Client: The target is a type II toxin-antitoxin system RelE/ParE family toxin from an unclassified Zunongwangia.

Target sequence: MAFKILITTEAKVDIAEGVEWYEDKSAGLGEKFLQDLDLQLNYISRFPEHFQTRDTGFREIGLDKFPYVIVYVFKSNNVIILAVFNTYQDPTKKP

Starting minibinder: SRKRLERFAKILIKRYERAKKRFDKELAKNGLENEEVIESFEAIVEEAIEKLEEALEEENATKVSLFEVYLEGKDELEEKSDEWIEFLKALKEQ

Computed backbone of the complex, before any changes:
Amino acid sequence: MAFKILITTEAKVDIAEGVEWYEDKSAGLGEKFLQDLDLQLNYISRFPEHFQTRDTGFREIGLDKFPYVIVYVFKSNNVIILAVFNTYQDPTKKP
Amino acid sequence: SRKRLERFAKILIKRYERAKKRFDKELAKNGLENEEVIESFEAIVEEAIEKLEEALEEENATKVSLFEVYLEGKDELEEKSDEWIEFLKALKEQ
């Protein structure tokens, strides 16, 4: 049984920017980024509470092949994606 | 730019095409191959691609607006895939 994924506008921007950034680096790399993201979204749609809440109150899952984390909450049986954050980025821009 | 937006759309279309391939593989893996279902799912994928292409042609198209259309199509394909697989499993057990 999988819970519904809801992606905020800010997280959609993050994802689109990540896809474009990697595609600029190498043809096909943007799709691989999106594939990795999709695998992690599928995992948290089934196991949203596997990852503990952090001090912020948010949960995180890392991508497998890319240095990114998905920042989310599980609330009212929905998985709400708040940000998709590059782990080399300034942490003060994290939610 | 327009070229970057078109490139982004092509990436999303590739994702739909991979979903079709995964569906066909899943049917074959489970002994559920059915020509009418395979063709019906392909038609749904083609409709999802057409909606993305229409969104790309809108005057105010952005990467976010394309991604939103893509996510809607992705959800439809996943739901229909699950429905077809459940249906075919039930038929096979009769």
């Amino acid at each position: 049984m999988a819970f519904k994924i809801l992606i905020t506008t800010e997280a959609k921007v993050d994802i689109a920017e990540g896809v474009e950034w990697y595609e600029d680096k190498s043809a096909g790399l943007g799709e691989k980024f999106l594939q990795d993201l999709d695998l992690q979204l599928n995992y948290i749609s089934r196991f949203p509470e596997h990852f503990q809440t952090r001090d912020t109150g948010f949960r995180e899952i890392g991508l497998d092949k890319f240095p990114y984390v998905i920042v989310y909450v599980f609330k009212s049986n929905n998985v709400i994606i708040l940000a998709v954050f590059n782990t080399y980025q300034d942490p003060t821009k994290k939610p | 730019s327009r070229k970057r937006l078109e490139r982004f759309a092509k990436i999303l279309i590739k994702r739909y095409e991979r979903a079709k391939k995964r569906f066909d593989k899943e049917l074959a893996k489970n002994g559920l191959e059915n020509e009418e279902v395979i063709e019906s799912f392909e038609a749904i994928v083609e409709e999802a691609i057409e909606k993305l292409e229409e969104a790309l042609e809108e005057e105010n198209a952005t990467k976010v607006s394309l991604f939103e259309v893509y996510l809607e199509g992705k959800d439809e394909l996943e739901e229909k895939s699950d429905e077809w697989i459940e249906f075919l499993k039930a038929l096979k057990e009769q």

All structures and binding effects here are computed, not measured.

The first candidate is F67V+L71N, in binder helix 3. F67 rests against target K12, I15 and L34, and L71 against target I7. Is it a predicted improvement or a regression?

Consultant: A large regression, with no reliable bound position. Both side chains shrink and one turns polar, probably giving up nonpolar packing. The starting design remains the parent, the best design so far.

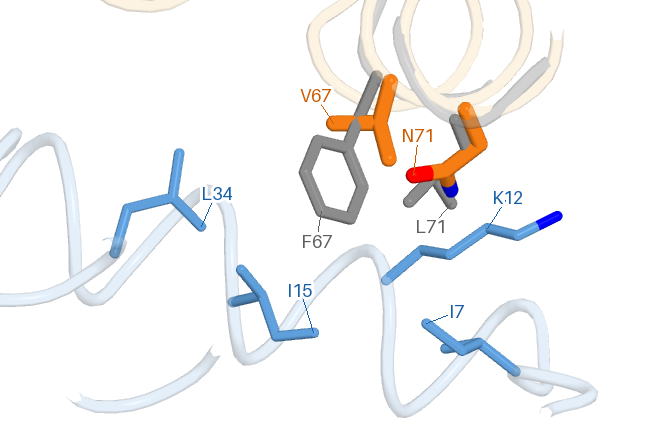
F67V+L71N overlaid on the parent's pose, with old side chains gray, new ones orange, and target I7, K12, I15 and L34 blue. Throughout, dashed lines are the polar contacts of just the one model drawn; the text follows the consensus of the predictions, so the two can differ.

Client: In K14R+E68W, helix 1's K14 touches target E31, and helix 3's E68 forms a salt bridge with target K12. Is this predicted to improve on the parent?

Consultant: No, a big step backward, and its placement is uncertain. Arginine keeps its position's charge, so replacing the acid with bulky tryptophan is the likelier cause.

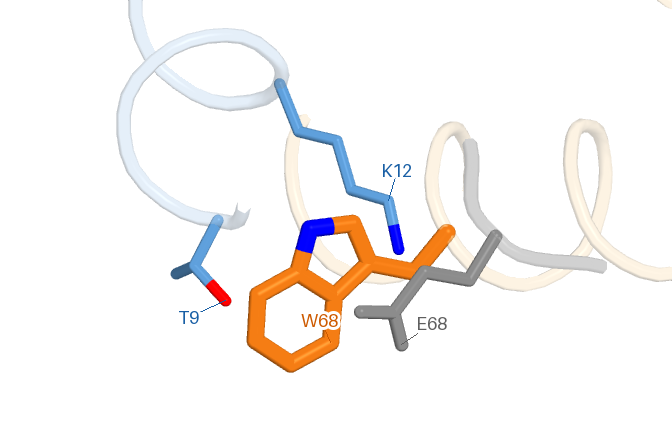
E68W beside target T9 and K12.

Client: Helix 1's R7 pairs with target E20 and D24 and touches E23, while L71 meets target I7. Would R7K+L71A strengthen binding?

Consultant: No, predicted binding weakens sharply, without a dependable pose. Lysine may span two acids less well than arginine, and alanine may fall short of target I7.

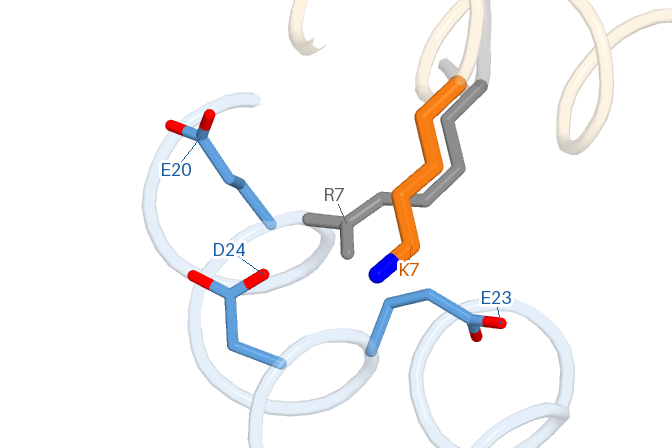
R7K with target E20, E23 and D24.

Client: Helix 1's R15 bridges target E31 and D38 and touches L34 and Q35. Helix 3's V64 meets target K12 and V13. Is R15W+V64A an improvement or a regression?

Consultant: A large predicted regression. W15 contacts only target D38, and A64 merely grazes target K12, against which binder E68 also stops packing. Lost contact on both helices could explain it.

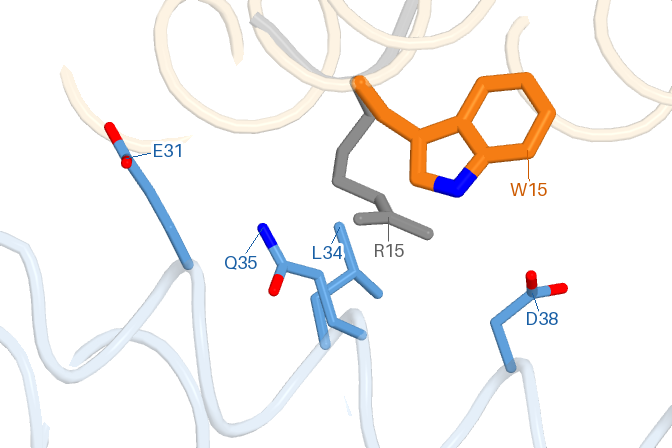
R15W with target E31, L34, Q35 and D38.

Client: V64L+F67L changes the valine on target K12 and V13 and the phenylalanine on target K12, I15 and L34. Is it predicted to beat the parent?

Consultant: Yes, an improvement, and it becomes the parent. The leucines keep those contacts except target L34, and binder R4 now lies against target E20. Leucine may simply fit better, though the contacts don't show why or which substitution matters.

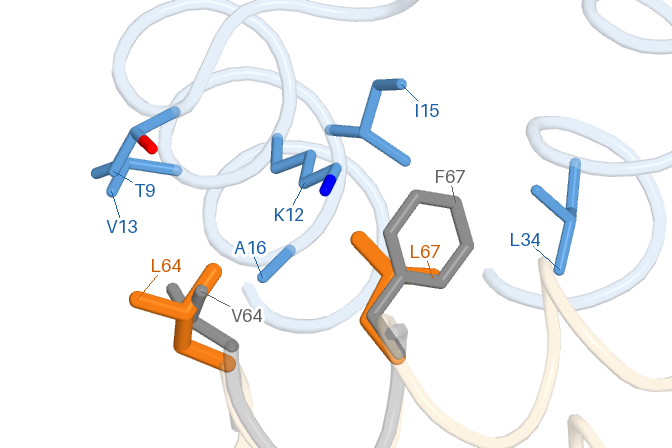
V64L+F67L with target K12, V13, I15 and L34.

Client: Helix 1's I11 sits against target V19, E23 and E31, while helix 3's Y70 brushes target L34 and D38. Would I11K+Y70I bind more strongly?

Consultant: No, it is predicted to bind far more weakly, with no settled pose. Despite the nearby acids, position 11 may need a nonpolar group against target V19, though Y70I could contribute.

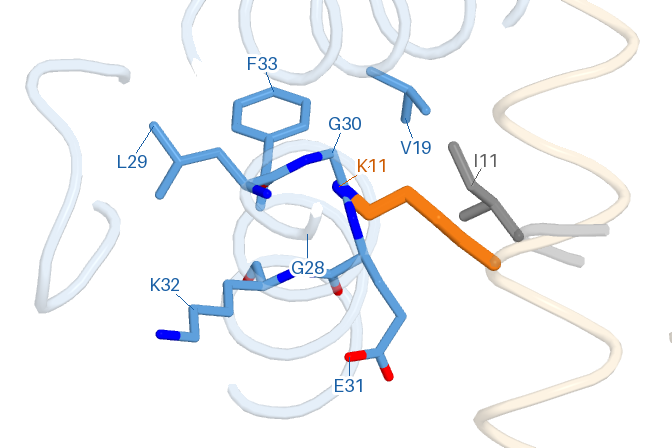
I11K overlaid on the parent's pose, near target V19, G30 and E31.

Client: R7Q+L67I alters the arginine bridging target E20 and D24 and the leucine on target K12 and I15. Improvement or regression?

Consultant: A severe predicted regression. Q7 makes no lasting contact, and I67 trades target I15 for A16. Losing the salt bridges probably hurts, and isoleucine's branching near the backbone may fit poorly.

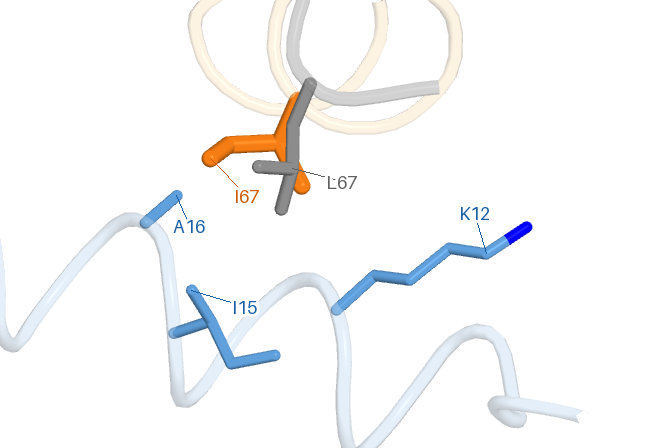
L67I with target K12, I15 and A16.

Client: In helix 1, I11 contacts target V19, E23 and E31, and R18 pairs with that same E31. Is I11H+R18D expected to improve on the parent?

Consultant: No, a long step backward, with no trustworthy pose. Aspartate probably repels target E31, while histidine brings a polar ring toward target V19.

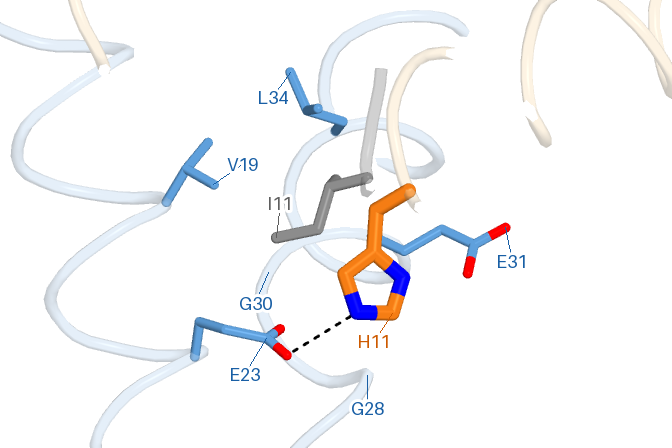
I11H with target V19, E23 and E31.

Client: Helix 1's L12 only skims target L34, and L67 meets target K12 and I15. Would L12M+L67V tighten binding?

Consultant: No, modelled binding weakens greatly. M12 still skims target L34, and V67 keeps its neighbors and adds target A16. Binder F8 and Y70 gain contacts, but R4's packing and R7's salt bridge with target E20 disappear. The shorter valine may shift the binder, though these mixed changes leave the cause unclear.

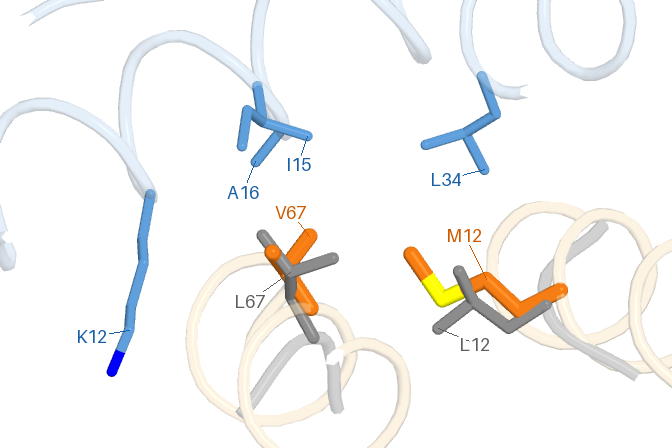
L12M+L67V with target K12, I15, A16 and L34.

Client: I11Y+L64Y replaces the isoleucine on target V19, E23 and E31 and the leucine on target K12 and V13. Is that better or worse?

Consultant: Far worse in the prediction, with no convincing bound arrangement. Either ring could be too bulky to let the helices sit close.

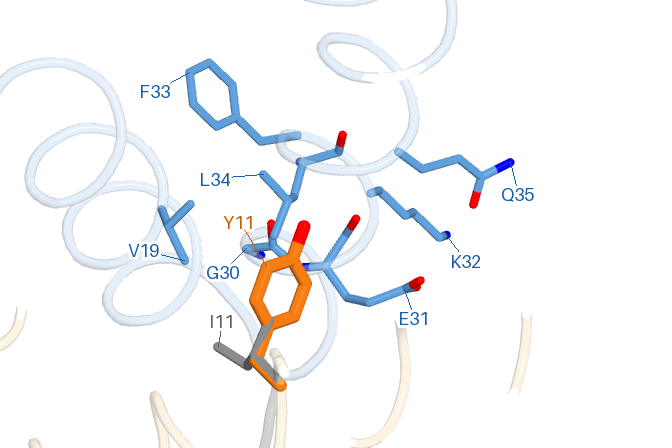
I11Y overlaid on the parent's pose, near target V19, G30, E31 and L34.

Client: K14 touches target E31, and E68 pairs with target K12. Is K14L+E68Q predicted to be an advance?

Consultant: No, a major setback. Both new residues touch the same partners, but the salt bridge to target K12 is gone. That suggests charge matters at one or both positions.

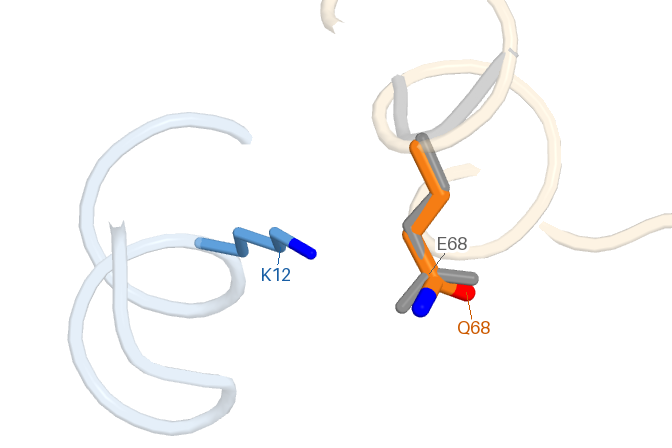
E68Q beside target K12.

Client: Would binding strengthen with I11Y+K14R? Both old residues touch target E31, and I11 also meets target V19 and E23.

Consultant: No, it is expected to weaken drastically, and the pose is unresolved. Each substitution has now fared badly in two pairings. Crowding by tyrosine seems likelier than harm from arginine, but neither is isolated.

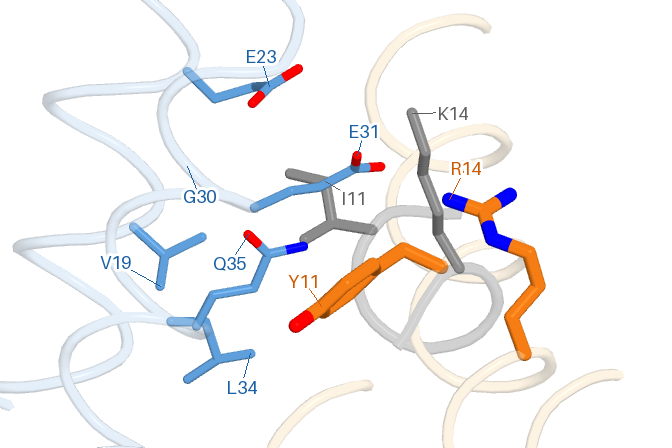
I11Y+K14R with target V19, E23 and E31.

Client: Helix 2's E46 has no regular target contact, and helix 3's K74 lies against target D38. Is E46K+K74R an improvement or a regression?

Consultant: A predicted improvement, and the new parent. R74 forms a salt bridge with target D38 and a hydrogen bond to N42, and binder Y70 also hydrogen-bonds to that aspartate. Arginine's broad tip plausibly serves both partners. K46 makes no stable contact, though its charge could suit this acidic surface.

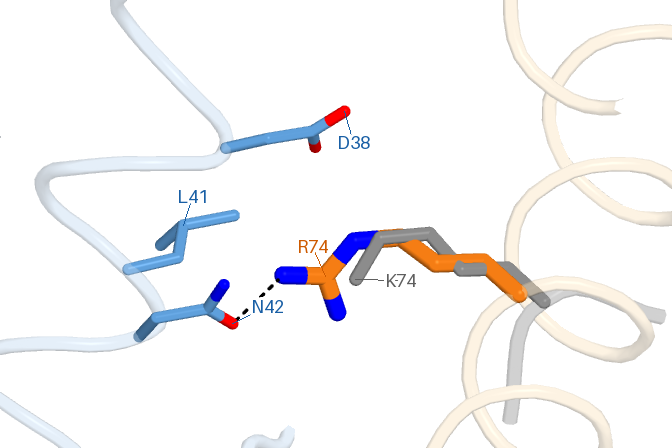
K74R with target D38, L41 and N42.

Client: L64 now touches target K12, and L71 target I7 and K12. Is L64D+L71W predicted to improve on this parent?

Consultant: No, a big step backward. W71 reaches target I7, I15 and L41 and hydrogen-bonds to D38, and D64 stays on target K12. However, binder R15 loses its bridge to target E31 and its contact with L34. The large ring may displace helix 1, or aspartate may be costly to bury.

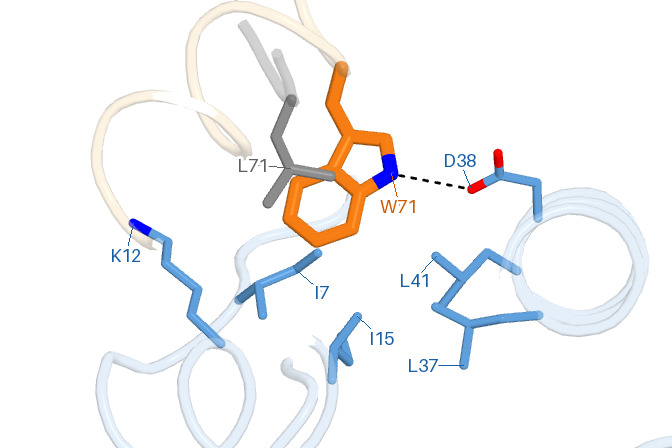
L71W with target I7, I15, D38 and L41.

Client: R15 bridges target E31 and D38 and touches L34 and Q35, while helix 3's W84 has no persistent target contact. Would R15Q+W84Y strengthen binding?

Consultant: Yes, predicted binding gets stronger, and this becomes the parent. Q15 keeps target L34 and Q35, while binder K14 and R22 form bridges to target E31 and D38, respectively. These may compensate for the removed arginine and for contacts lost by binder R18 and Y70. Y84 has no regular partner, but an indirect contribution is possible.

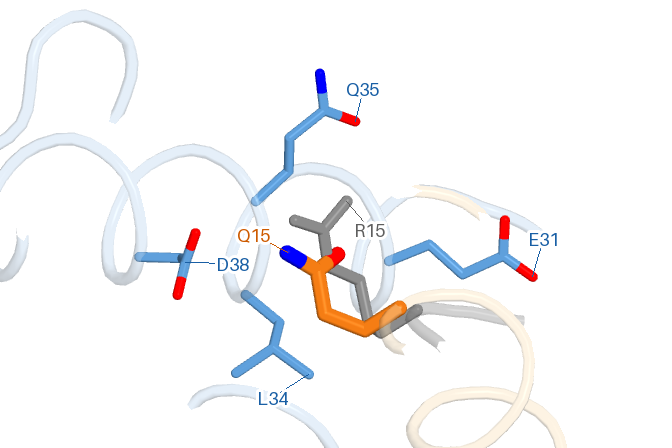
R15Q with target E31, L34, Q35 and D38.

Client: L67 rests on target K12 and I15, and R74 engages target D38, L41 and N42. Is L67F+R74G a gain or a loss?

Consultant: A heavy predicted loss. F67 keeps both neighbors, but G74 holds none, and binder R7 and R18 each lose a salt bridge. Glycine is the likelier culprit, since it removes the side chain and can loosen a helix.

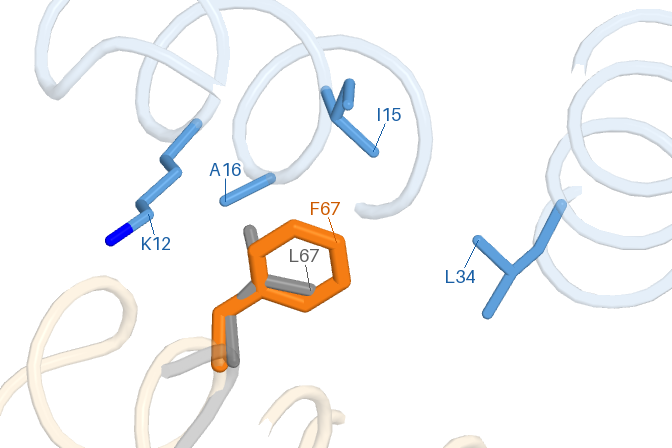
L67F with target K12, I15, A16 and L34.

Client: Helix 1's F8 covers target A16, V19 and E20, and L64 meets target K12. Is F8Y+L64P expected to beat the parent?

Consultant: No, it falls far behind, with no reliable placement. Proline probably disrupts helix 3, and tyrosine's hydroxyl may not suit the nonpolar patch.

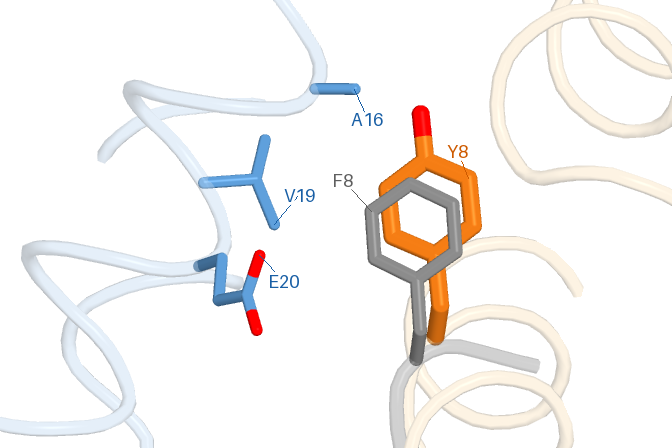
F8Y with target A16, V19 and E20.

Client: Which design is best overall?

Consultant: The one carrying R15Q+E46K+V64L+F67L+K74R+W84Y. It is predicted to bind far better than the start, with a confidently modelled interface.

Final sequence: SRKRLERFAKILIKQYERAKKRFDKELAKNGLENEEVIESFEAIVKEAIEKLEEALEEENATKLSLLEVYLEGRDELEEKSDEYIEFLKALKEQ

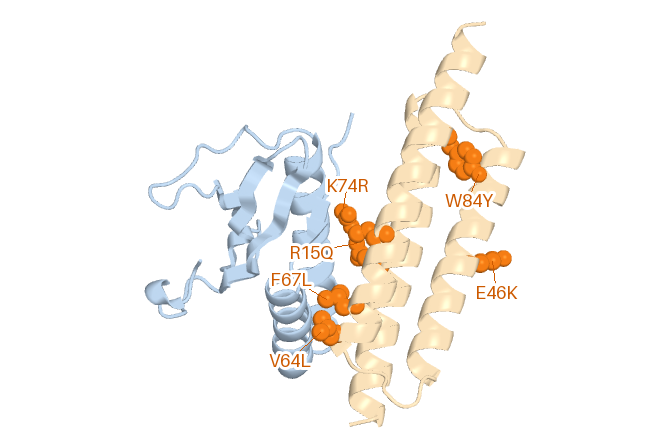
The final complex, with the target pale blue, the binder pale orange and the substituted side chains as orange spheres.

Client: What does this target want from a binder?

Consultant: The predictions favor a nonpolar center on helices 1 and 3, ringed by complementary charges. Binder F8 and I11 cover the area around target V19, while leucines at 64, 67 and 71 cover target I7, K12 and I15.

Around them, positive side chains meet the target's acids: binder R4 and R7 at E20 and D24, K63 at E20, K14 and R18 at E31, and R22 and R74 at D38. Binder E68 supplies the opposite charge for target K12. Glutamine suffices at position 15 when neighbors provide the salt bridges.

The predictions disfavor polar or aromatic residues at 11, valine or isoleucine at 67, much smaller or larger residues at 64 and 71, helix breakers, and stripping the charge from 7, 18, 68 or 74. Because every candidate pairs two substitutions, these single-position preferences remain inferences.